The target was a bacterial DUF1330 domain-containing protein.

Target sequence: MSVLNFSYAIIKDMDQFQQYVQAAAALMEEAGVEVIARGKFSQTKQGDELMPHIAAVFRYKDLQSLEDFYTSEAYKKIIPLRDAACEMTIQIYDE

Starting antibody Fv (heavy and light residues prefixed H: and L:, target residues unprefixed, each chain numbered sequentially): VH: QITLKESGPTLVKPTQTLTLTCTVSGFSVKHSIMHWIRQPPGKALEWLGVIWQDGSKDYNAAFMSRLTITKDNSKNQVVLTMNNMDPVDTATYYCARFLILMGALAYWGQGTLVTVSS VL: DIQMTQSPSSLSASVGDRVTITCKASQDISDRLAWYQQKPGKAPKLLIYDADLKLTGVPDRFSGSGYGTDFTFTISSLQPEDIATYFCQQTYELPWTFGQGTKLEIK

In silico complex, binder last:
């Protein structure tokens, strides 16, 4: 069934991060990825303090669709940009 | 390189129907969210409507009785049709691409001025 | 519909000045606000989205801030090439609405 992708980016270079976001947004639209939410870290209410980061939540039709996206040639081409721009955590949840 | 370009008549007479075509390159309209916005001379931008990836549409209520937005995925085009033009509809018309992940109109065409007069 | 009230409607300043433009939304729009630059005879160009996130290539002197109903766009040190009209837009809900614009001129 559908899966949720929680992504958290600790920014290293904001200018490169914005380049990554524009490219990734276009690829996600072409792949039919649903953007559920996006937000900026504000504060920790309870639990361990986190470094400031930018977060987003995506929904994929199924796990295969998520794997196809992240292993696509188009996405692979922007991985060097992503890694220069931020420390990205990509988490997968069953829905 | 992403480009958007509006084309169509620059002069129409009152009561005529305006048809404008937005031709894009560097991305596919099939998977994109495309908007039409206009700007009357010296005035604020006015949102006209959107065509979603699946072809569904939303229109500004002020214009919805006269307005149709369609797309042709094979030609990579989005088309604006506005009936019963009036001199108050004189404006520069823009197509623009919305990126959901950014929540903004990230790419705009250069616009085309449409004058409605006798 | 959400009204966007932008001020001032025009502004004249000297090179090197700090310029501040404000937008007020008629309801809480969270951080869902974009800023555009429009040079004479050109299309709007997106500078800032989600109130404070700058696009690549936007100079450091430009910044945005705000949350809820009150938003600010700042040019920290005005340059000659910044002559333009600046617009805010709420990106919270359709129909999208824009501020009336601020025409910025150099003295």
């Amino acid at each position: 069934m559908s899966v949720l992708n929680f992504s958290y980016a600790i920014i290293k270079d904001m200018d490169q991060f914005q380049q990554y976001v524009q490219a990734a947004a276009a690829l996600m639209e072409e792949a039919g990825v649903e953007v559920i939410a996006r937000g900026k870290f504000s504060q920790t209410k309870q639990g361990d303090e986190l470094m400031p980061h930018i977060a987003a939540v995506f929904r994929y039709k199924d796990l295969q669709s998520l794997e196809d996206f992240y292993t696509s040639e188009a996405y692979k081409k922007i991985i060097p940009l992503r890694d220069a721009a931020c420390e990205m955590t990509i988490q997968i949840y069953d829905e | 390189q992403i480009t958007l370009k509006e084309s169509g008549p620059t002069l129409v007479k009152p009561t005529q129907t305006l048809t404008l075509t937005c031709t894009v390159s560097g991305f596919s309209v099939k998977h994109s969210i495309m908007h039409w916005i206009r700007q009357p001379p010296g005035k604020a931008l006015e949102w006209l409507g959107v065509i979603w990836q699946d072809g569904s549409k939303d229109y500004n209520a002020a214009f919805m009785s006269r307005l149709t937005i369609t797309k042709d995925n094979s030609k990579n085009q989005v088309v604006l049709t506005m009936n019963n033009m009036d001199p108050v509809d004189t404006a520069t018309y823009y197509c623009a691409r919305f990126l959901i992940l950014m929540g903004a109109l990230a790419y705009w065409g250069q616009g085309t001025l449409v004058t409605v007069s006798s | 519909d959400i009204q966007m009230t932008q001020s001032p409607s025009s502004l004249s300043a000297s090179v090197g000045d700090r310029v501040t433009i404000t937008c007020k939304a008629s309801q809480d729009i969270s951080d869902r606000l974009a800023w555009y630059q429009q040079k004479p005879g050109k299309a709007p160009k997106l500078l800032i989205y989600d109130a404070d996130l700058k696009l690549t290539g936007v100079p450091d002197r430009f910044s945005g801030s705000g949350y809820g109903t009150d938003f600010t766009f700042t040019i920290s040190s005005l340059q000659p090439e910044d002559i333009a009209t600046y617009f805010c837009q709420q990106t919270y809900e359709l129909p999208w609405t824009f501020g009336q614009g601020t025409k910025l001129e150099i003295k």

Every structure and binding outcome described here was predicted by computer, not measured.

Trial 1 put methionine in place of L:Arg32 and phenylalanine in place of L:Tyr49. The arginine had lain against target Arg38 and hydrogen-bonded to its backbone, while the tyrosine had touched and hydrogen-bonded to Gln18. The modelled interface deteriorated sharply, leaving no reliable placement for the antibody. Both mutations removed hydrogen-bonding groups, and either loss may have been responsible.

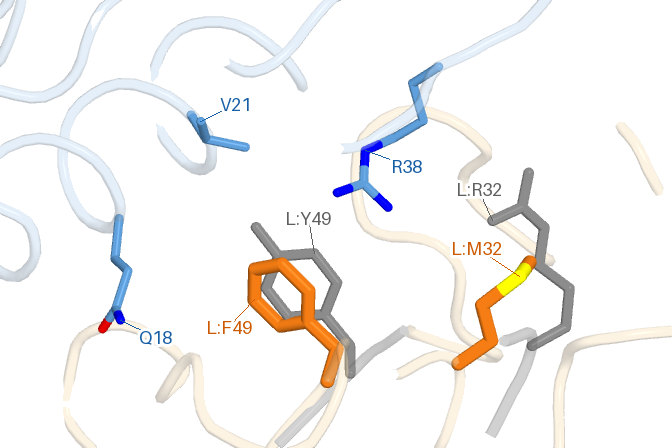
Methionine in place of L:Arg32 and phenylalanine in place of L:Tyr49, with old side chains gray, new ones orange, and target Gln18, Val21 and Arg38 blue. In every panel, a dashed line is a polar contact in that particular model; the description keeps to bonds found in a majority of the models.

Trial 2 tested arginine in place of H:Gln53, which had no stable target contact, and glutamine in place of L:Leu55, which grazed Gln18 and Gln22. Relative to the starting design, the modelled interface deteriorated. H:Arg53 hydrogen-bonded to the Val33 backbone and L:Gln55 brushed Gln22, but CDR-H3 lost packing on Ala25 and a backbone hydrogen bond to Glu29. Those losses may have outweighed the gain.

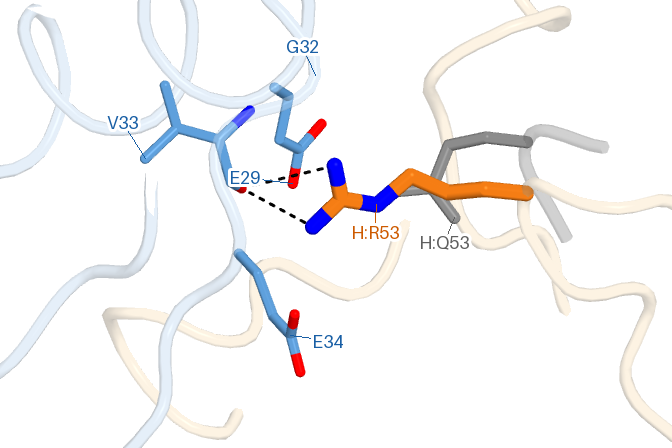
Arginine in place of H:Gln53, with target Glu29, Gly32, Val33 and Glu34.

Trial 3 again used arginine in place of H:Gln53, now with threonine in place of H:Ile33, which had only skimmed Glu29. The modelled interface improved, making this the best design so far. H:Arg53 reached the Val33 backbone and also packed against Glu29, while H:Thr33 made no lasting contact. The smaller threonine may have given the arginine room, although neither mutation was tested alone.

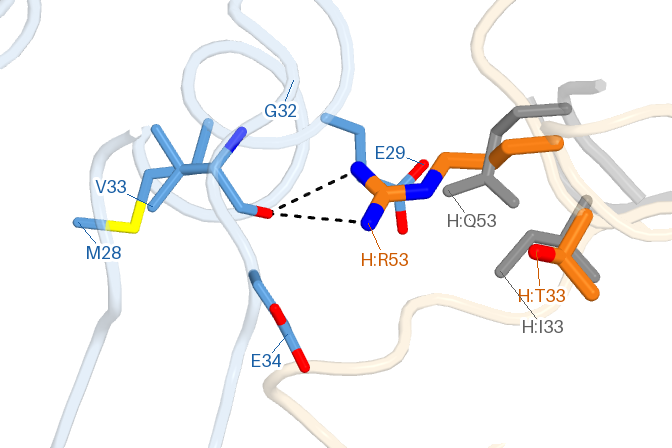
Arginine in place of H:Gln53 and threonine in place of H:Ile33, with target residues including Glu29 and Val33.

Trial 4 placed glutamate in place of L:Arg32, which had contacted Arg38 despite their shared positive charge. A large deterioration of the modelled interface followed, even though the glutamate formed a salt bridge with Arg38. Like methionine earlier, glutamate could not donate a side-chain hydrogen bond to the target backbone, suggesting that this bond mattered more than complementary charge.

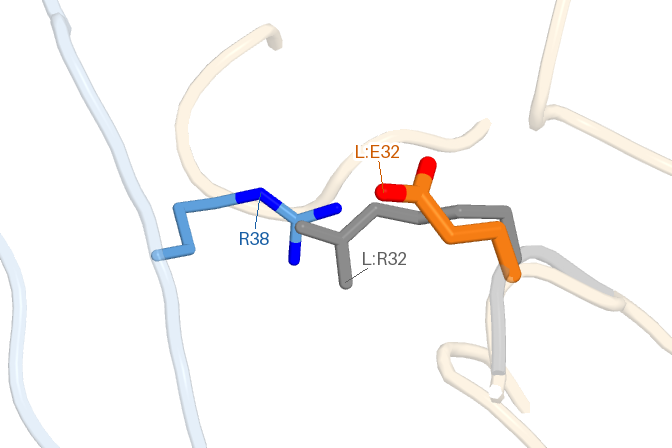
Glutamate in place of L:Arg32, with target Arg38.

Trial 5 introduced valine in place of L:Leu53, a CDR-L2 residue resting against Lys40. The modelled interface deteriorated severely, and no dependable binding arrangement emerged. Valine is shorter and branches nearer the backbone, so it may have failed to reach the hydrocarbon stem of the lysine.

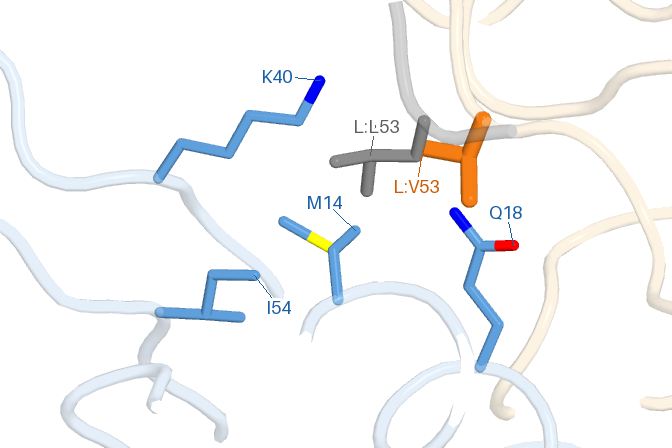
Valine in place of L:Leu53, with target Met14, Gln18, Lys40 and Ile54.

Trial 6 combined alanine in place of L:Asp31, a salt-bridge partner of Lys40, with glycine in place of L:Tyr49, the framework residue against Gln18. The modelled interface deteriorated greatly, and the antibody's position became uncertain. Removing the charge, the aromatic ring or both probably undermined the light chain's hold.

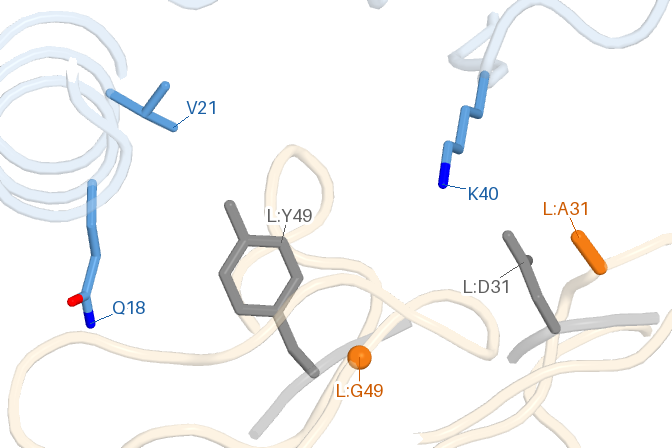
Alanine in place of L:Asp31 and glycine in place of L:Tyr49, with target Gln18, Val21 and Lys40.

Trial 7 put glutamate in place of H:Leu101 and serine in place of the lightly engaged L:Leu55. H:Leu101 had nestled among Val21, Ala25, Val35 and Phe58, where a target helix meets the strands. The pair caused a steep deterioration in the modelled interface. The glutamate instead lay against Ile11, Met14 and Phe17 and formed a salt bridge with Arg38, while the serine had no consistent partner. A charge was probably ill suited to the leucine's hydrophobic patch, though the serine may have contributed.

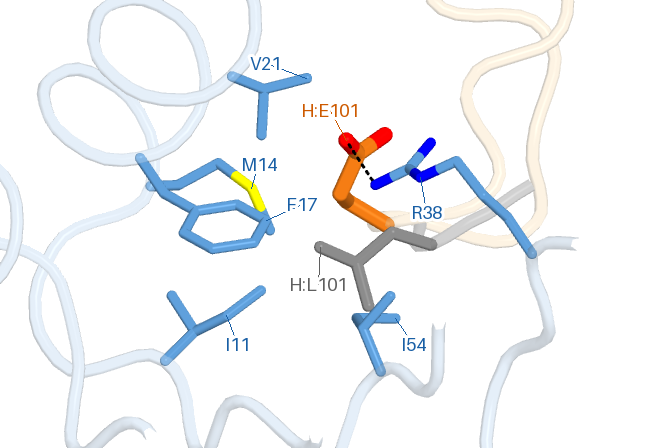
Glutamate in place of H:Leu101, with the old binder overlaid on the new pose and target residues including Ile11, Met14, Phe17 and Arg38.

Trial 8 tried asparagine in place of H:His31, which leaned on Glu30. The modelled interface was essentially unchanged, and the mutation was not kept. Asparagine preserved the packing and hydrogen-bonded to the Glu30 backbone, while a backbone bond to Glu29 passed from H:Ile100 to H:Thr33. The position appeared to accept either polar side chain.

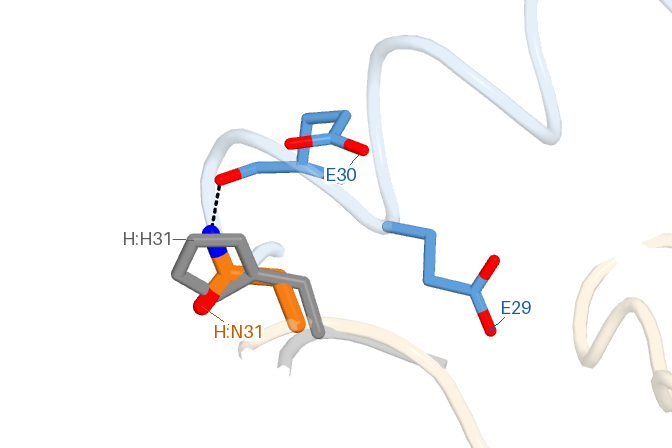
Asparagine in place of H:His31, with target Glu29 and Glu30.

Trial 9 introduced valine in place of H:Ala106, which scarcely reached Gln22. This improved the modelled interface and was carried forward. Valine packed against Gln22, so its extra methyl groups probably filled space beside the helix, outweighing the loss of a backbone hydrogen bond from H:Ile100 to Arg38.

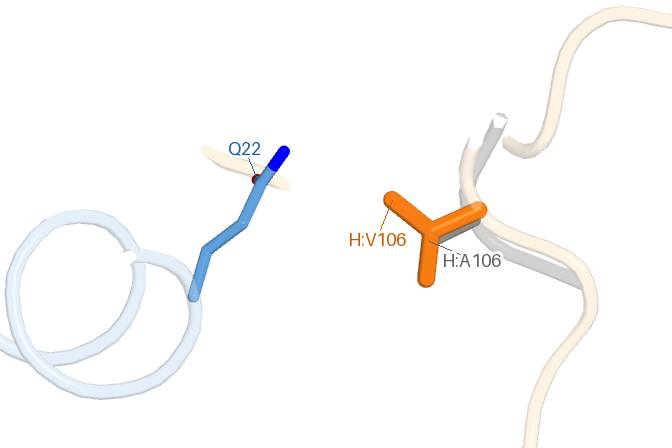
Valine in place of H:Ala106, with target Gln22.

Trial 10 tested tyrosine in place of L:Leu94, a CDR-L3 residue without a regular target partner. The modelled interface held level, so leucine stayed. Tyrosine also failed to engage the target, which likely explained the indifference.

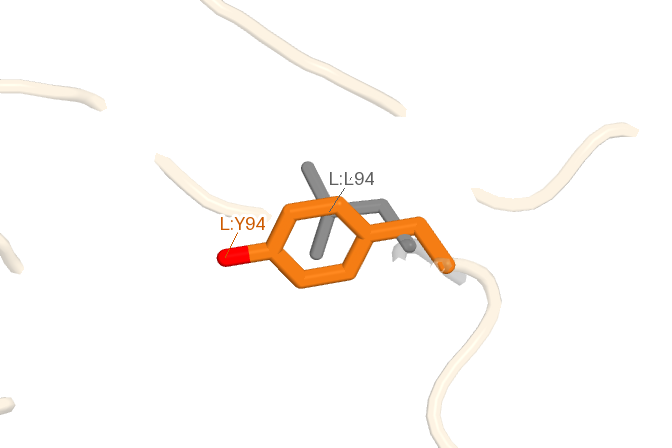
Tyrosine in place of L:Leu94, with no target residue near enough to show.

Trial 11 put serine in place of H:Arg97 and aspartate in place of H:Met102. The arginine had formed a salt bridge with Glu29, and the methionine had covered Val21 and Gln22. The modelled interface deteriorated drastically, with no trustworthy pose remaining. Breaking the ion pair and bringing a charge to a partly nonpolar surface were both plausible causes.

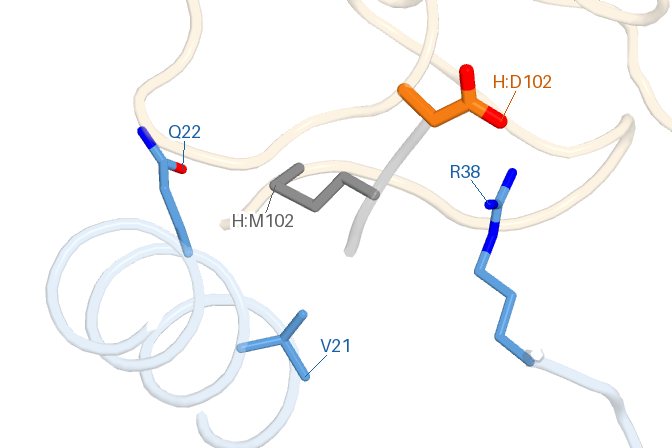
Aspartate in place of H:Met102, overlaid on the earlier design's pose, with target Val21, Gln22 and Arg38.

Trial 12 paired asparagine in place of H:Leu99, which touched Ala25, with phenylalanine in place of L:Leu53, which touched Lys40. There was little net change in the modelled interface, and neither was retained. Phenylalanine kept Lys40 and added Met14 and Ile54, whereas asparagine made only glancing contacts. Elsewhere H:Ile100 gained packing while other CDR-H3 residues lost some, so gains and losses may have cancelled.

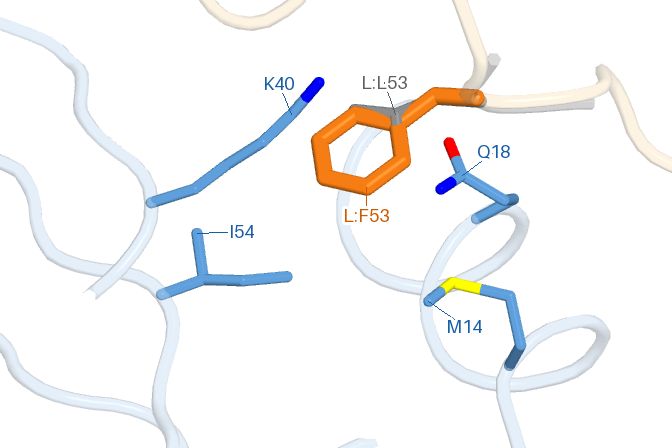
Phenylalanine in place of L:Leu53, with target Met14, Gln18, Lys40 and Ile54.

Trial 13 used glutamate in place of H:Trp52 and phenylalanine in place of L:Trp96. Neither tryptophan had consistently touched the target. The modelled interface improved, and this became the best design so far. The new residues made no stable target contacts either, although H:Ile100 gained packing against Glu29. Direct contacts did not explain the result; smaller side chains may have let CDR-H3 settle differently.

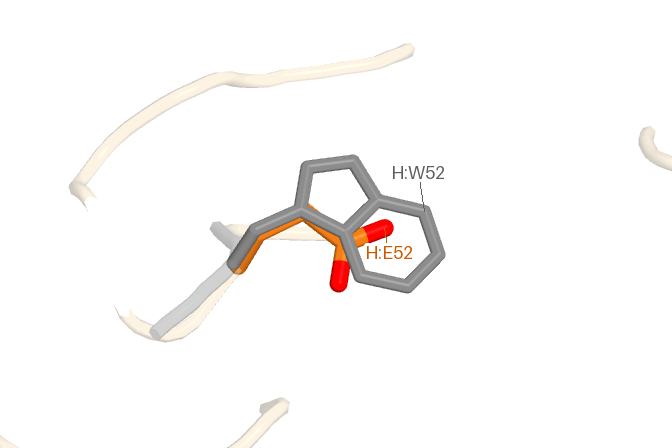
Glutamate in place of H:Trp52, with no target residue near enough to show.

Trial 14 combined phenylalanine in place of L:Tyr49, the partner of Gln18, with arginine in place of L:Thr56, which had hydrogen-bonded to Asp15 and rested on Gln19. The modelled interface deteriorated heavily, and the complex could not be predicted with confidence. The tyrosine hydroxyl was again a suspect, but the long arginine could also have disrupted the bonds to Asp15.

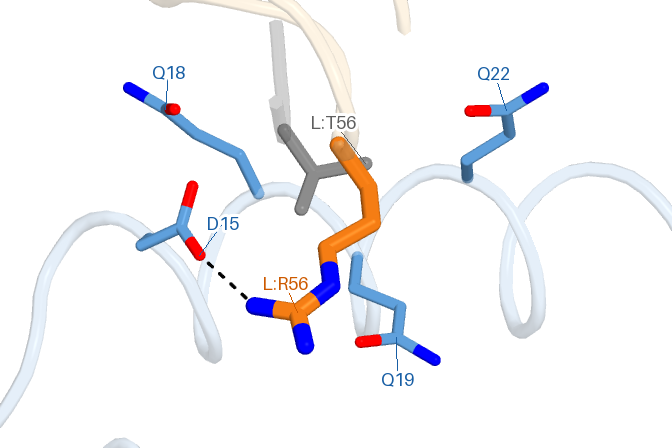
Arginine in place of L:Thr56, with target Asp15, Gln18, Gln19 and Gln22.

Trial 15 put aspartate in place of H:Ser56, which lacked a steady partner, and glycine in place of H:Ile100, which lay against Glu29 and Val35. The modelled interface fared about the same, and both were set aside. Aspartate stayed unengaged, and glycine lost the packing but kept the backbone hydrogen bond to Glu29. H:Arg53 took over the Glu29 salt bridge from H:Arg97, and new contacts with Glu30 and Gly32 perhaps offset the lost packing.

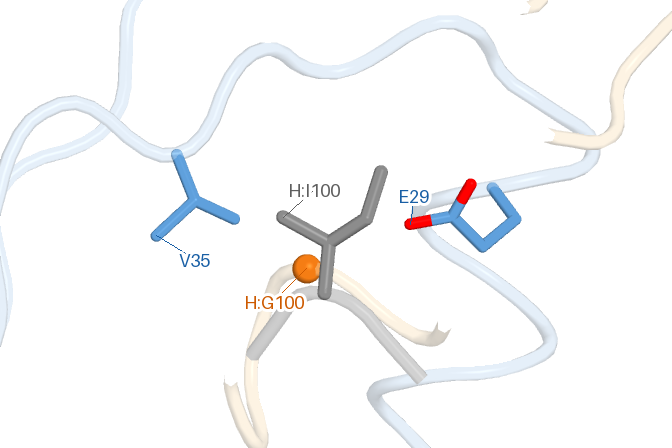
Glycine in place of H:Ile100, with target Glu29 and Val35.

Trial 16 tested glutamate in place of H:Asp58, which had no persistent target contact, and asparagine in place of H:Leu99, the neighbor of Ala25. Against the best design so far, the modelled interface deteriorated sharply. Glutamate found no partner, asparagine only grazed the helix, and contacts with Val35, Gln22 and Asp15 were lost despite some new packing elsewhere. Losing the leucine may have carried a cost that phenylalanine masked in trial 12, but an effect of the glutamate could not be excluded.

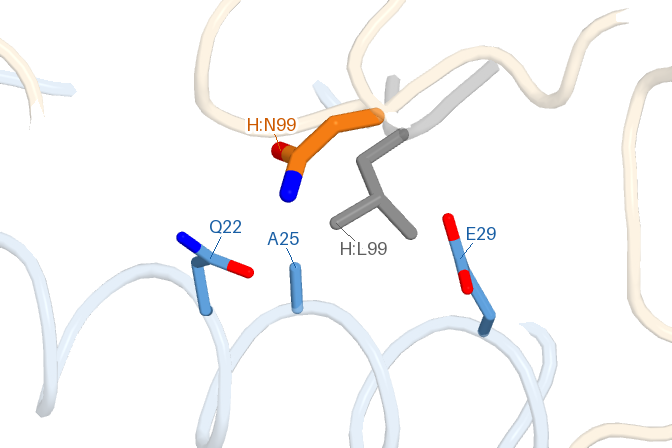
Asparagine in place of H:Leu99, with target Gln22, Ala25 and Glu29.

The overall best design came from trial 13 and carried H:Thr33, H:Glu52, H:Arg53, H:Val106 and L:Phe96. Its modelled interface was confidently predicted and greatly improved over the start.

Final sequences: VH: QITLKESGPTLVKPTQTLTLTCTVSGFSVKHSTMHWIRQPPGKALEWLGVIERDGSKDYNAAFMSRLTITKDNSKNQVVLTMNNMDPVDTATYYCARFLILMGALVYWGQGTLVTVSS VL: DIQMTQSPSSLSASVGDRVTITCKASQDISDRLAWYQQKPGKAPKLLIYDADLKLTGVPDRFSGSGYGTDFTFTISSLQPEDIATYFCQQTYELPFTFGQGTKLEIK

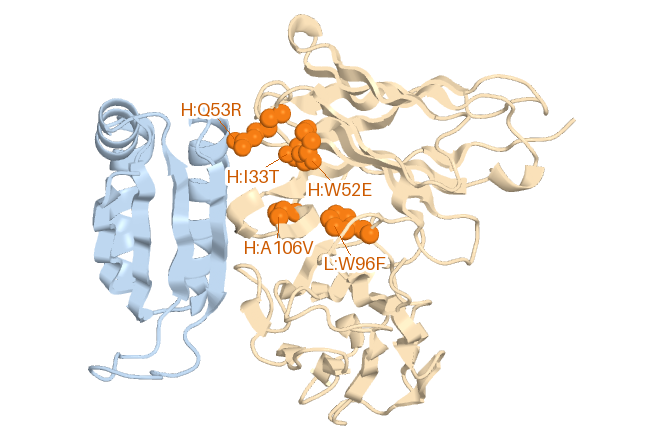
The whole final complex, with the target pale blue, the binder pale orange and side chains that differ from the start as orange spheres.

Taken together, the predictions favored nonpolar CDR-H3 side chains against the target's helix and adjoining strands: H:Leu101 among Val21, Ala25, Val35 and Phe58, H:Leu99 on Ala25, and H:Met102 and H:Val106 at Gln22. Only the valine's benefit was isolated by a single mutation; the other gains came in pairs that included smaller residues outside direct contact. Beside this core, the favored design met Glu29 and the Val33 backbone with the long hydrogen-bond donors H:Arg97 and H:Arg53.

On the light chain, the predictions favored a donor for the Arg38 backbone at L:Arg32, aspartates facing Arg38 and Lys40, hydroxyl-bearing L:Tyr49 and L:Thr56 at Gln18 and Asp15, and a hydrophobic residue at least as long as L:Leu53 against Lys40. They argued against putting charges into the nonpolar core, stripping these light-chain contacts, or trading a hydrogen bond to the target backbone for an apparently better charge match.